# Antibody mutants against a Dyadobacter LuxR-type protein

The target is an HTH luxR-type domain-containing protein from Dyadobacter.

Target sequence: MSENSLLTFLDNNNSWQDLAQLLRLTKREWEVVVLLSRGLGTSDIATIICVEPKSVDNYRCKIAGKLKLKGRNKLFFYCLYNRDMLEQIYRQLLSI

Starting antibody Fv, numbered sequentially along each chain: VH: EVQLLESGGGLVQPGGSLRLSCAASGITSNNLTFMYWVRQAPGKGLEWIGSILLSPNDFTYYADSAKGRFTISRDNSKNTLYLQMNSLRAEDTAVYYCARLQLGTTKSEYLWGQGTLVTVSS VL: DIQMTQSPSSLSASVGDRVTITCQASESDDWGSLAWYQQKPGKAPKLLIYRVSTLESGVPSRFSGSGSGTDFTLTISSLQPEDFATYYCQQFNIERDGAYTFGGGTKVEIK

Folding the sequences together gives this model.
């Protein structure tokens, strides 16, 4: 993974449609996604981004809807599994 | 060094069609790349027409003014970006620029072509 | 489509003047993707500032950008003869289908 490009990863894992959906996330939603990918839960995320835990739960629901991932734990494991990809996309989006 | 070169501009009658090309010879990149078309009518400002996220399926996005009449595509070699313009009107008269935004981890790269003139006139 | 309202549409200034141009977006872009371009007659736009306030390489330090949310400002601290041009703000709103919107432009003229 670390020697392969983001673009090669997207090709090899048939993930270009995921990218199209991920690009519709707001920056706040991306912050939540990246923190989930690092293994943080709702209360830790709420502290880091300075919101109430219920706001984080709302963000997670919106993200799961946009990515078509049923269930709160499904999003969490998606983010963990795809951490390297998600962080690479996020860093590139921040460069805009 | 990558250069963008637009071509295909010229005189066309109202109702006609024209295809613009942008030669975008590829330096391979590990980073997400958007290309876009921007036009500028004589004496007027810059107007975004549409964008493309470079991928095997090429995701395209259009301004309201372009939807239904203009189509962005690439050739099979991936080196040429096209703007297909149909049902042209006098208000489509403009210099058409091709541009590229290549994302990076610390700095994005912005690149513009020199433009090609399209004149829509009877 | 997103609207970018730029003010003023034109201004006259003398060499050495401090010049301020404002830009207001109809929708916020939380990515901070607001850019400023300079364009001289017959030339393609040239990037000056990206990410609201970051100077592009080679751009003189007299140019600065600021703002947040929907309200943004380009400042030229001491206008030079080569700065007479038209300036455009631009926002790349990726979550709005990659919309890439320009302001109407501000022509800076010598006087």
């Amino acid at each position: 993974m670390s020697e392969n490009s983001l673009l090669t990863f997207l090709d090899n894992n048939n993930s270009w449609q995921d990218l199209a959906q991920l690009l519709r996330l707001t920056k706040r939603e991306w912050e939540v996604v990246v923190l989930l990918s690092r293994g943080l839960g709702t209360s830790d995320i709420a502290t880091i981004i300075c919101v109430e835990p219920k706001s984080v739960d709302n963000y997670r629901c919106k993200i799961a809807g946009k990515l078509k991932l049923k269930g709160r734990n499904k999003l969490f494991f998606y983010c963990l599994y795809n951490r390297d990809m998600l962080e690479q996309i996020y860093r590139q989006l921040l460069s805009i | 060094e990558v250069q963008l070169l637009e071509s295909g501009g010229g005189l066309v009658q109202p109702g006609g069609s024209l295809r613009l090309s942008c030669a975008a010879s590829g330096i391979t990149s590990n980073n997400l790349t958007f290309m876009y078309w921007v036009r500028q009518a004589p004496g007027k400002g810059l107007e975004w027409i549409g964008s493309i996220l470079l991928s095997p399926n090429d995701f395209t996005y259009y301004a309201d003014s372009a939807k239904g009449r203009f189509t962005i595509s690439r050739d099979n070699s991936k080196n040429t970006l096209y703007l297909q313009m149909n049902s042209l009107r006098a208000e489509d008269t403009a210099v058409y620029y091709c541009a590229r935004l290549q994302l990076g981890t610390t700095k994005s790269e912005y690149l513009w072509g020199q433009g090609t003139l399209v004149t829509v006139s009877s | 489509d997103i609207q970018m309202t730029q003010s003023p549409s034109s201004l006259s200034a003398s060499v050495g003047d401090r010049v301020t141009i404002t830009c207001q977006a109809s929708e916020s872009d939380d990515w901070g993707s607001l850019a400023w371009y300079q364009q001289k007659p017959g030339k393609a736009p040239k990037l000056l500032i990206y990410r609201v306030s970051t100077l592009e390489s080679g751009v003189p330090s007299r140019f600065s950008g600021s703002g947040s949310g929907t309200d943004f400002t380009l400042t030229i601290s001491s206008l030079q003869p080569e700065d007479f041009a038209t300036y455009y703000c631009q926002q790349f709103n990726i979550e709005r289908d990659g919309a890439y919107t320009f302001g109407g432009g501000t022509k800076v003229e010598i006087k």

All structures and binding outcomes here are computed, and none has been checked by experiment.

## CDR-L1 and the VH loops

How does VL Asp30 to Leu, in CDR-L1, compare with the starting design?

Prediction: The mutation is favored by the calculation, and this mutant becomes the working design. VL Asp30 rests against target Lys27, which the leucine only grazes. The gains lie elsewhere: VL Trp31 forms a hydrogen bond to the backbone of target Leu25, and both it and VL Glu95 reach target Thr26. Replacing the aspartate may let the neighboring residues settle more closely.

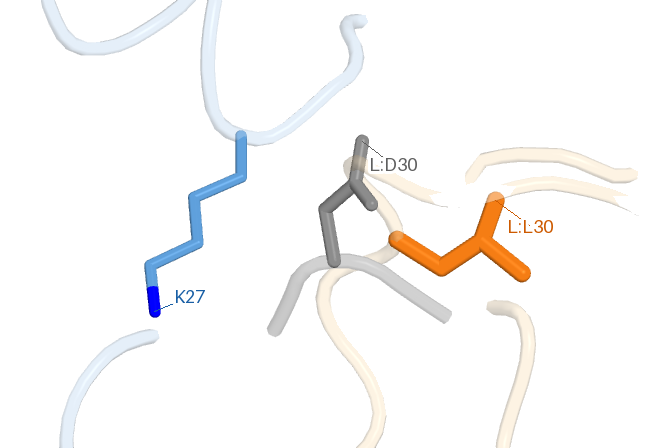
VL Asp30 to Leu beside target Lys27, with the old side chain gray, the new one orange and target residues blue. Here and below, any dashes link polar atoms that lie close in one sampled model; some don't hold up in repeat predictions, and the text doesn't count them.

What happens with VH Pro56 to Phe in CDR-H2, together with VH Thr105 to Asp in CDR-H3?

Prediction: The pair is predicted to destabilize the complex and is not kept. The phenylalanine lies against target Trp16, as the proline does. The aspartate trades the threonine's hydrogen bond to target Glu3 for a salt bridge with target Arg91. Meanwhile VH Phe34 loses target Leu23, and VH Phe59 loses target Gln17. These losses may outweigh the salt bridge, though neither mutation can be blamed alone.

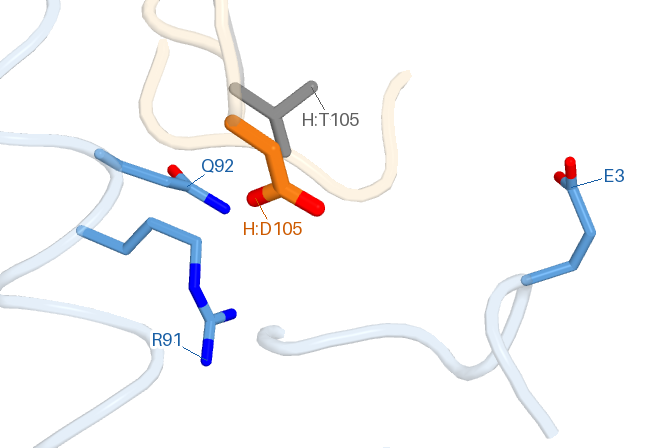
VH Thr105 to Asp, with target Glu3, Arg91 and Gln92.

What is the effect of VH Leu53 to Lys, in CDR-H2?

Prediction: It is strongly disfavored by the calculation, so the leucine stays. VH Leu53 makes light contact with target Leu19 and Leu23, whereas the mutant cannot be placed reliably on the target. A likely reason is the cost of bringing a charge into a hydrophobic patch with no partner to replace the surrounding water.

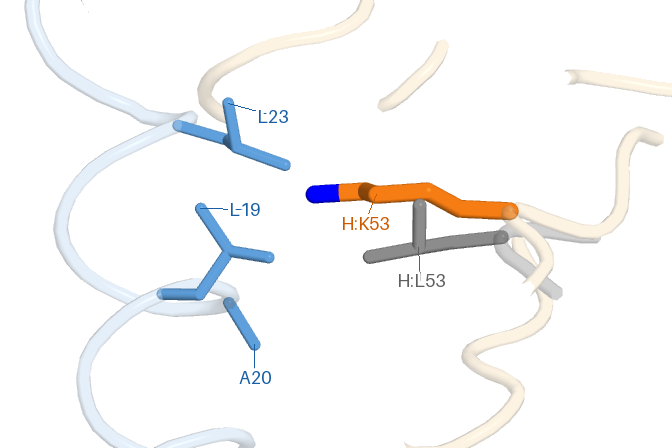
VH Leu53 to Lys, laid onto the earlier design's pose, with target Leu19, Ala20 and Leu23.

How does VH Asn31 to Gly, in CDR-H1, fare?

Prediction: This mutation is predicted to be helpful and joins the working design. The asparagine touches target Glu3 and hydrogen-bonds to target Gln92, while the glycine only skims those residues and target Leu7. VH Asn30 also loses contact with target Asn4. The contacts do not explain the gain, although glycine may allow a more comfortable backbone shape.

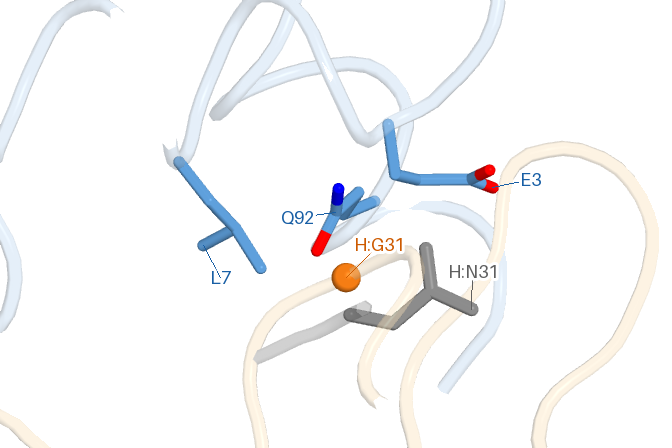
VH Asn31 to Gly, with target Glu3, Leu7 and Gln92.

## CDR-L3 and the surrounding loops

What does VL Glu95 to Asp do in CDR-L3?

Prediction: The change is computed to be unfavorable and is set aside. The glutamate lies against target Arg24, but the aspartate, one carbon shorter, meets target Thr26 instead. VL Trp31 also loses its hydrogen bond to the backbone of target Leu25. In this setting, the shorter acid seems to give up useful contacts along this stretch of the target.

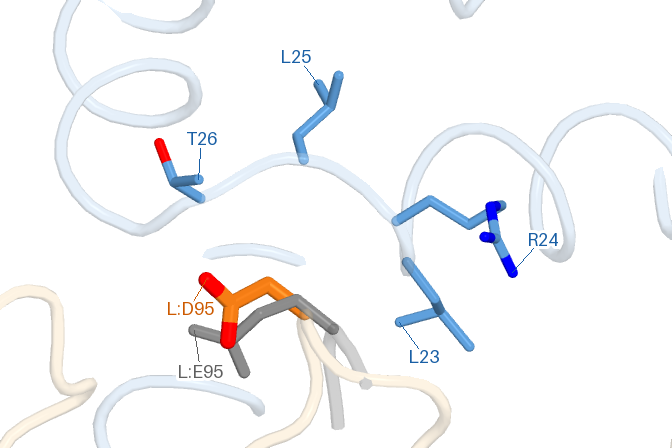
VL Glu95 to Asp, with target Leu23, Arg24, Leu25 and Thr26.

What comes of combining VH Leu54 to Val in CDR-H2 with VL Gly32 to Arg in CDR-L1?

Prediction: The calculation disfavors this mutant, and the working design is unchanged. Leucine and valine both only brush target Trp16. The glycine sits at the edge of target Ile96, and the arginine finds no lasting partner. VL Ile94 gains contact with target Ile96, so the contacts offer no clear reason for the decline.

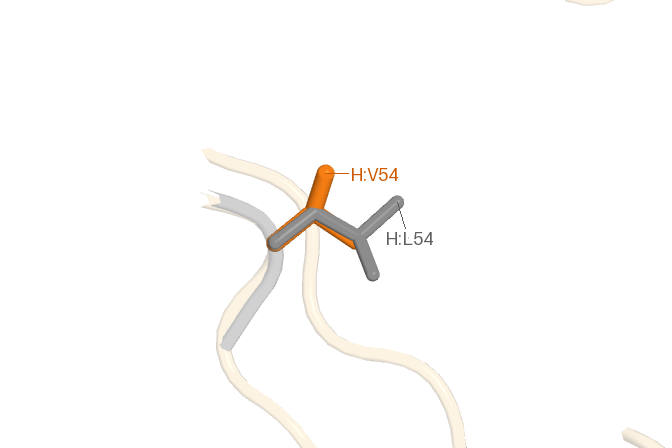
VH Leu54 to Val, with no target residue close enough to be drawn.

What follows from VH Ser55 to Ile, in CDR-H2?

Prediction: Isoleucine is predicted to be harmful here, and serine is retained. Both touch target Trp16, but in the mutant VH Leu32 and VH Phe59 lose that ring, and VH Phe34 loses target Leu23. Although a hydrophobic side chain might seem a natural match for tryptophan, its branched bulk may displace its neighbors.

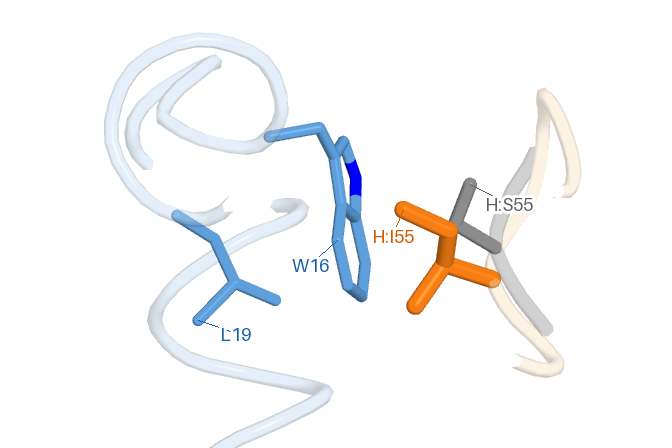
VH Ser55 to Ile, with target Trp16 and Leu19.

How does the design respond to VH Ser108 to Pro in CDR-H3, plus VL Gly98 to Leu in CDR-L3?

Prediction: Together they are predicted to stabilize the complex, and both enter the working design. The proline stays against target Ser95 but cannot keep the serine's hydrogen bond to its backbone. The leucine lightly touches target Leu23, where the glycine has no regular contact.

VH Gly104 also loses its hydrogen bond to target Ser95, while VL Arg51 gains one to that residue's backbone. VH Leu53 closes on target Leu19, and VH Leu101 on target Ile96. Better hydrophobic packing may explain the result, but the credit cannot be divided between the mutations.

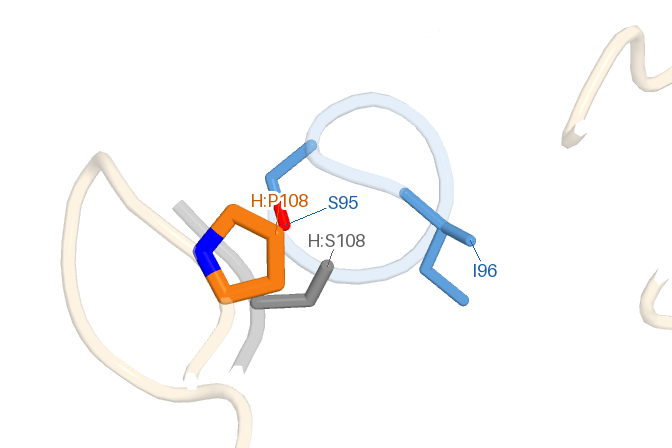
VH Ser108 to Pro, with target Ser95 and Ile96.

What happens when VL Leu30 to Ser is paired with VL Glu95 to Asp?

Prediction: The combination is computed to be favorable, and both mutations are carried forward. Where the leucine only grazes target Lys27, the serine hydrogen-bonds to its backbone and touches target Thr26. The aspartate keeps the glutamate's contact with target Arg24 and adds target Thr26, while VL Trp31 loses target Leu94.

Alone in an earlier design, the same aspartate loses target Arg24 and is disfavored, so its effect may depend on its surroundings. The serine could be responsible for the gain, but it is never tested separately.

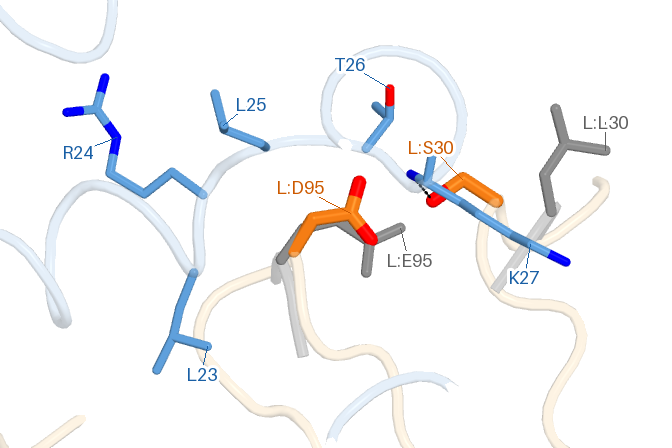
VL Glu95 to Asp and VL Leu30 to Ser, with target Leu23, Arg24, Leu25, Thr26 and Lys27.

## The VH loops at target Trp16 and the C-terminus

What is the result of VH Ser55 to Tyr with VH Leu101 to His, the latter in CDR-H3?

Prediction: This mutant is computed to be highly unfavorable and is dropped. The tyrosine keeps the serine's contact with target Trp16 and adds a hydrogen bond to target Asp11. The more polar histidine barely reaches target Ile96, which the leucine covers. VH Phe34, VH Leu53 and VH Phe59 lose target Leu23, Leu19 and Trp16, respectively. New contacts, including a hydrogen bond from VH Tyr61 to target Arg24, apparently cannot repay the lost packing.

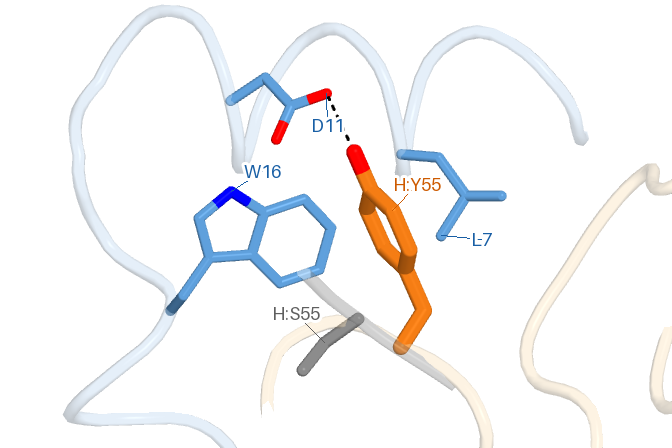
VH Ser55 to Tyr, with target Leu7, Asp11 and Trp16.

How does VH Ser29 to Ile in CDR-H1 perform alongside VH Ser55 to Asp?

Prediction: The pair is predicted to destabilize the complex greatly, and neither mutation is kept. The isoleucine, like the serine it replaces, stays marginal near target Leu7, and it also skims target Asn4. The aspartate remains against target Trp16, but VH Phe59 loses that ring and VH Leu101 loses target Ile96. A negative charge beside the tryptophan and near target Asp11 could be costly, though this mutant does not isolate it.

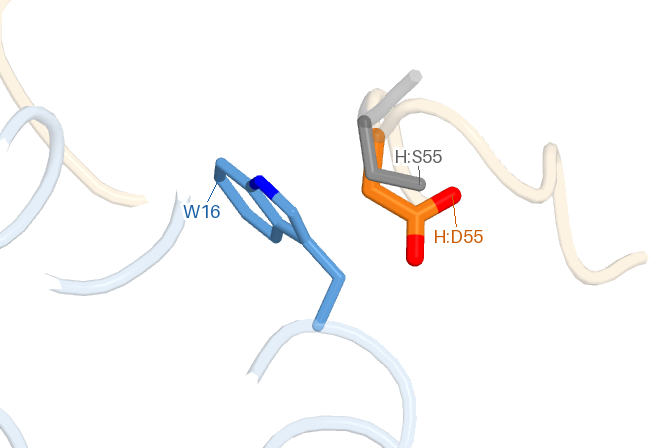
VH Ser55 to Asp, with target Trp16.

What does the calculation make of VH Gly104 to Ser, in CDR-H3?

Prediction: The mutation is predicted to be harmless but brings no clear benefit, so the working design keeps glycine. The glycine just brushes target Gln92, whereas the serine hydrogen-bonds through its backbone to target Ser95. VH Thr105 gains hydrogen bonding to target Glu3, and VH Leu103 gains target Leu93, but VH Leu101 loses target Ile96. The gains and the loss may roughly cancel.

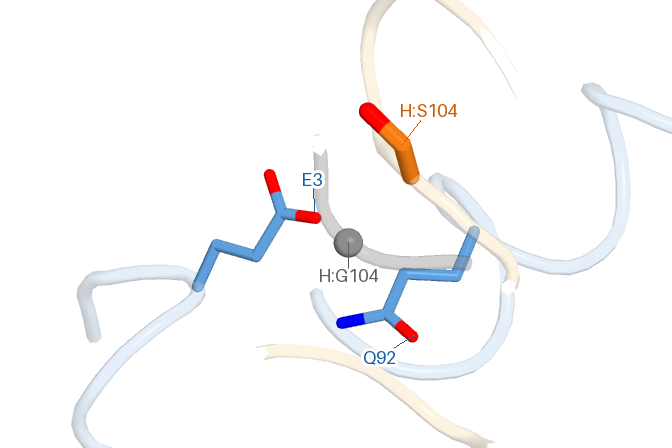
VH Gly104 to Ser, with target Glu3 and Gln92.

Where does VH Phe59 to Asp, in CDR-H2, leave the design?

Prediction: It is disfavored by the calculation, and phenylalanine remains. The aromatic ring spans target Trp16, Gln17 and Ala20, while the aspartate retains only a faint contact with target Ala20. VH Leu101 again loses target Ile96. A short, charged side chain probably cannot cover this largely nonpolar helix face.

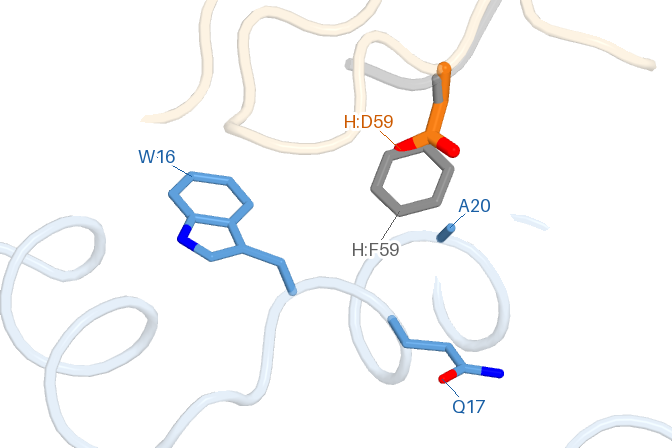
VH Phe59 to Asp, with target Trp16, Gln17 and Ala20.

What is the effect of VH Phe34 to Pro in CDR-H1, made with VH Gly104 to Lys?

Prediction: These mutations are predicted to be very harmful together and are discarded. The phenylalanine rests on target Leu23, while the proline has no consistent target contact. The lysine replaces the glycine's slight contact with target Gln92 by reaching target Glu3 and forming a backbone hydrogen bond to target Ser95. VH Leu103 loses target Ile96. Proline may both remove useful packing and distort the backbone, but the lysine could share the blame.

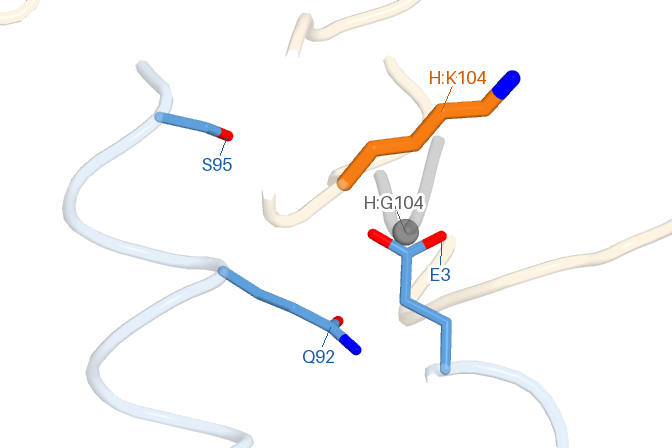
VH Gly104 to Lys, with target Glu3, Gln92 and Ser95.

How does VH Ser55 to Arg compare with the working design?

Prediction: Arginine is computed to be unfavorable and is not adopted. It touches target Trp16, as serine does, and adds a salt bridge with target Asp11. Farther away, VH Leu101 loses target Ile96 while VL Trp31 gains it. The contacts do not fully explain the result, but every replacement tried here is larger than serine, which suggests limited room.

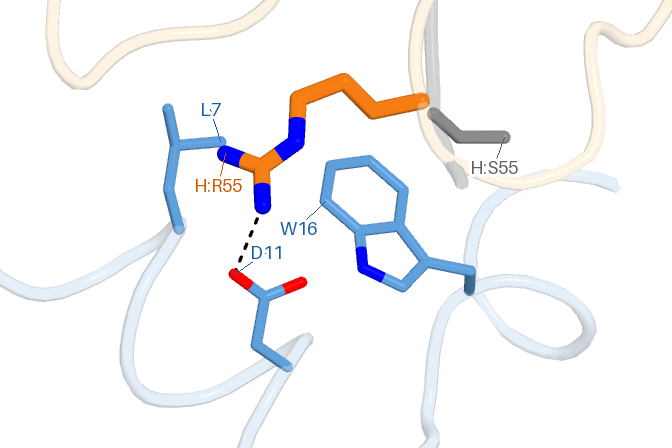
VH Ser55 to Arg, with target Leu7, Asp11 and Trp16.

What happens if VH Ser55 to Asp accompanies VH Leu103 to Asn, in CDR-H3?

Prediction: The calculation strongly disfavors the pair, leaving the working design as it is. The aspartate still meets target Trp16, but VH Phe59 loses target Trp16 and Gln17. The asparagine keeps the leucine's contact with target Gln92 and hydrogen-bonds to target Ser95, yet gives up target Ile96, as does VL Ser33. Both mutants carrying VH Asp55 fare very poorly, which casts suspicion on it without clearing the asparagine.

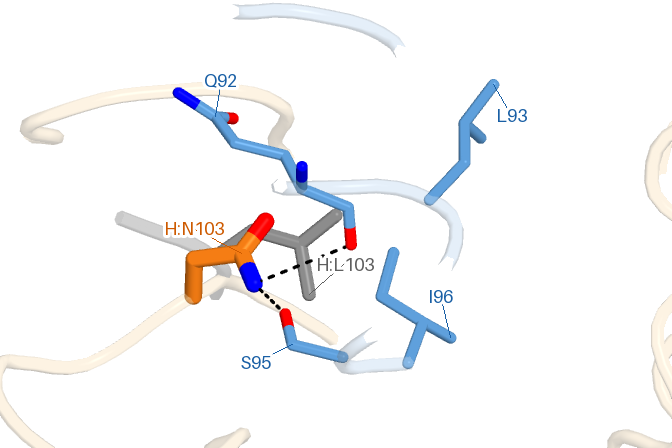
VH Leu103 to Asn, with target Gln92, Leu93, Ser95 and Ile96.

## The aromatic residues of CDR-H1 and CDR-L1

What comes of VH Phe34 to Trp together with VL Trp31 to Thr?

Prediction: A large destabilization of the complex is predicted, and neither mutation is retained. The new VH tryptophan preserves the phenylalanine's contact with target Leu23. VL Trp31, however, lies against target Thr26, Lys27, Trp30, Tyr90 and Leu93, and the threonine offers only a backbone hydrogen bond to target Lys27. VL Ser30 also loses its hydrogen bond to that residue. Losing the broad VL ring is the likelier cause, although it is not tested alone.

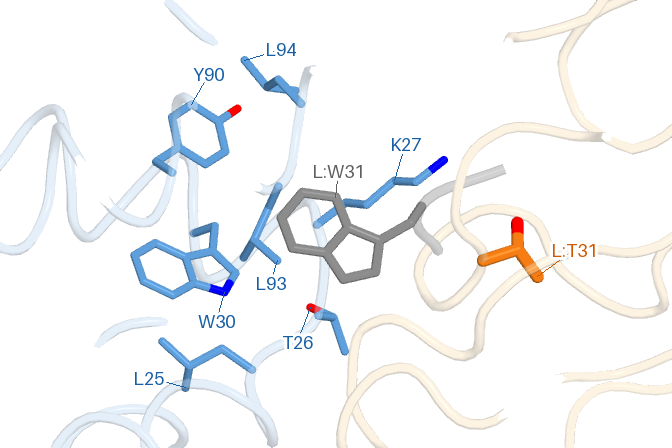
VL Trp31 to Thr, with target Leu25, Thr26, Lys27, Trp30, Tyr90, Leu93 and Leu94.

## What the target wants from a binder

The best design carries VH Asn31 to Gly, VH Ser108 to Pro, VL Asp30 to Ser, VL Glu95 to Asp and VL Gly98 to Leu. The calculation favors it by a wide margin over the start and models its interface with confidence.

Final sequence: VH: EVQLLESGGGLVQPGGSLRLSCAASGITSNGLTFMYWVRQAPGKGLEWIGSILLSPNDFTYYADSAKGRFTISRDNSKNTLYLQMNSLRAEDTAVYYCARLQLGTTKPEYLWGQGTLVTVSS VL: DIQMTQSPSSLSASVGDRVTITCQASESDSWGSLAWYQQKPGKAPKLLIYRVSTLESGVPSRFSGSGSGTDFTLTISSLQPEDFATYYCQQFNIDRDLAYTFGGGTKVEIK

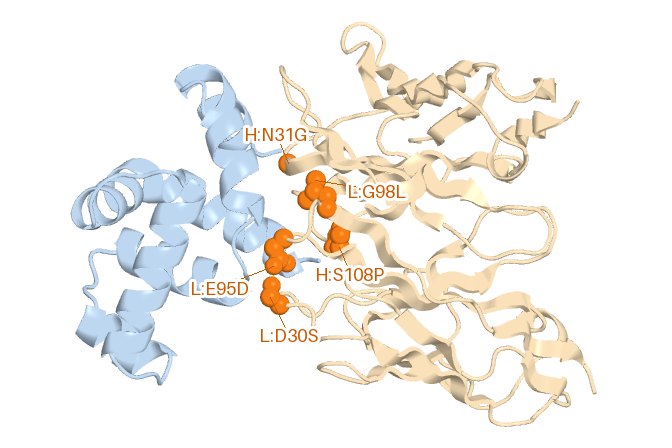
The final complex, with the target pale blue, the binder pale orange and side chains that differ from the start as orange spheres.

The predictions favor hydrophobic cover for the target surface formed by Leu6, Trp16, Leu19, Ala20 and Leu23. VH Leu32, VH Phe34, VH Leu53 and VH Phe59 supply it, with VH Pro56 and a small VH Ser55 beside the tryptophan. On the VL side, they favor keeping the large aromatic VL Trp31 against target Lys27, Trp30, Tyr90 and Leu93. Short polar residues, VL Ser30 and VL Asp95, work as a pair along target Arg24 to Lys27.

At the target's C-terminus, the favored design surrounds Ser95 and Ile96 with VH Leu101, VH Leu103, VH Pro108, VL Ser33, VL Arg51 and VL Phe92, largely through nonpolar contact. Glycine is preferred to asparagine at VH position 31, and glycine or serine serves at VH position 104.

The predictions argue against charges at VH positions 53 and 59, larger side chains at VH position 55, and replacing interface aromatics with small residues. They also give little reward for a new salt bridge or hydrogen bond that comes at the expense of hydrophobic packing.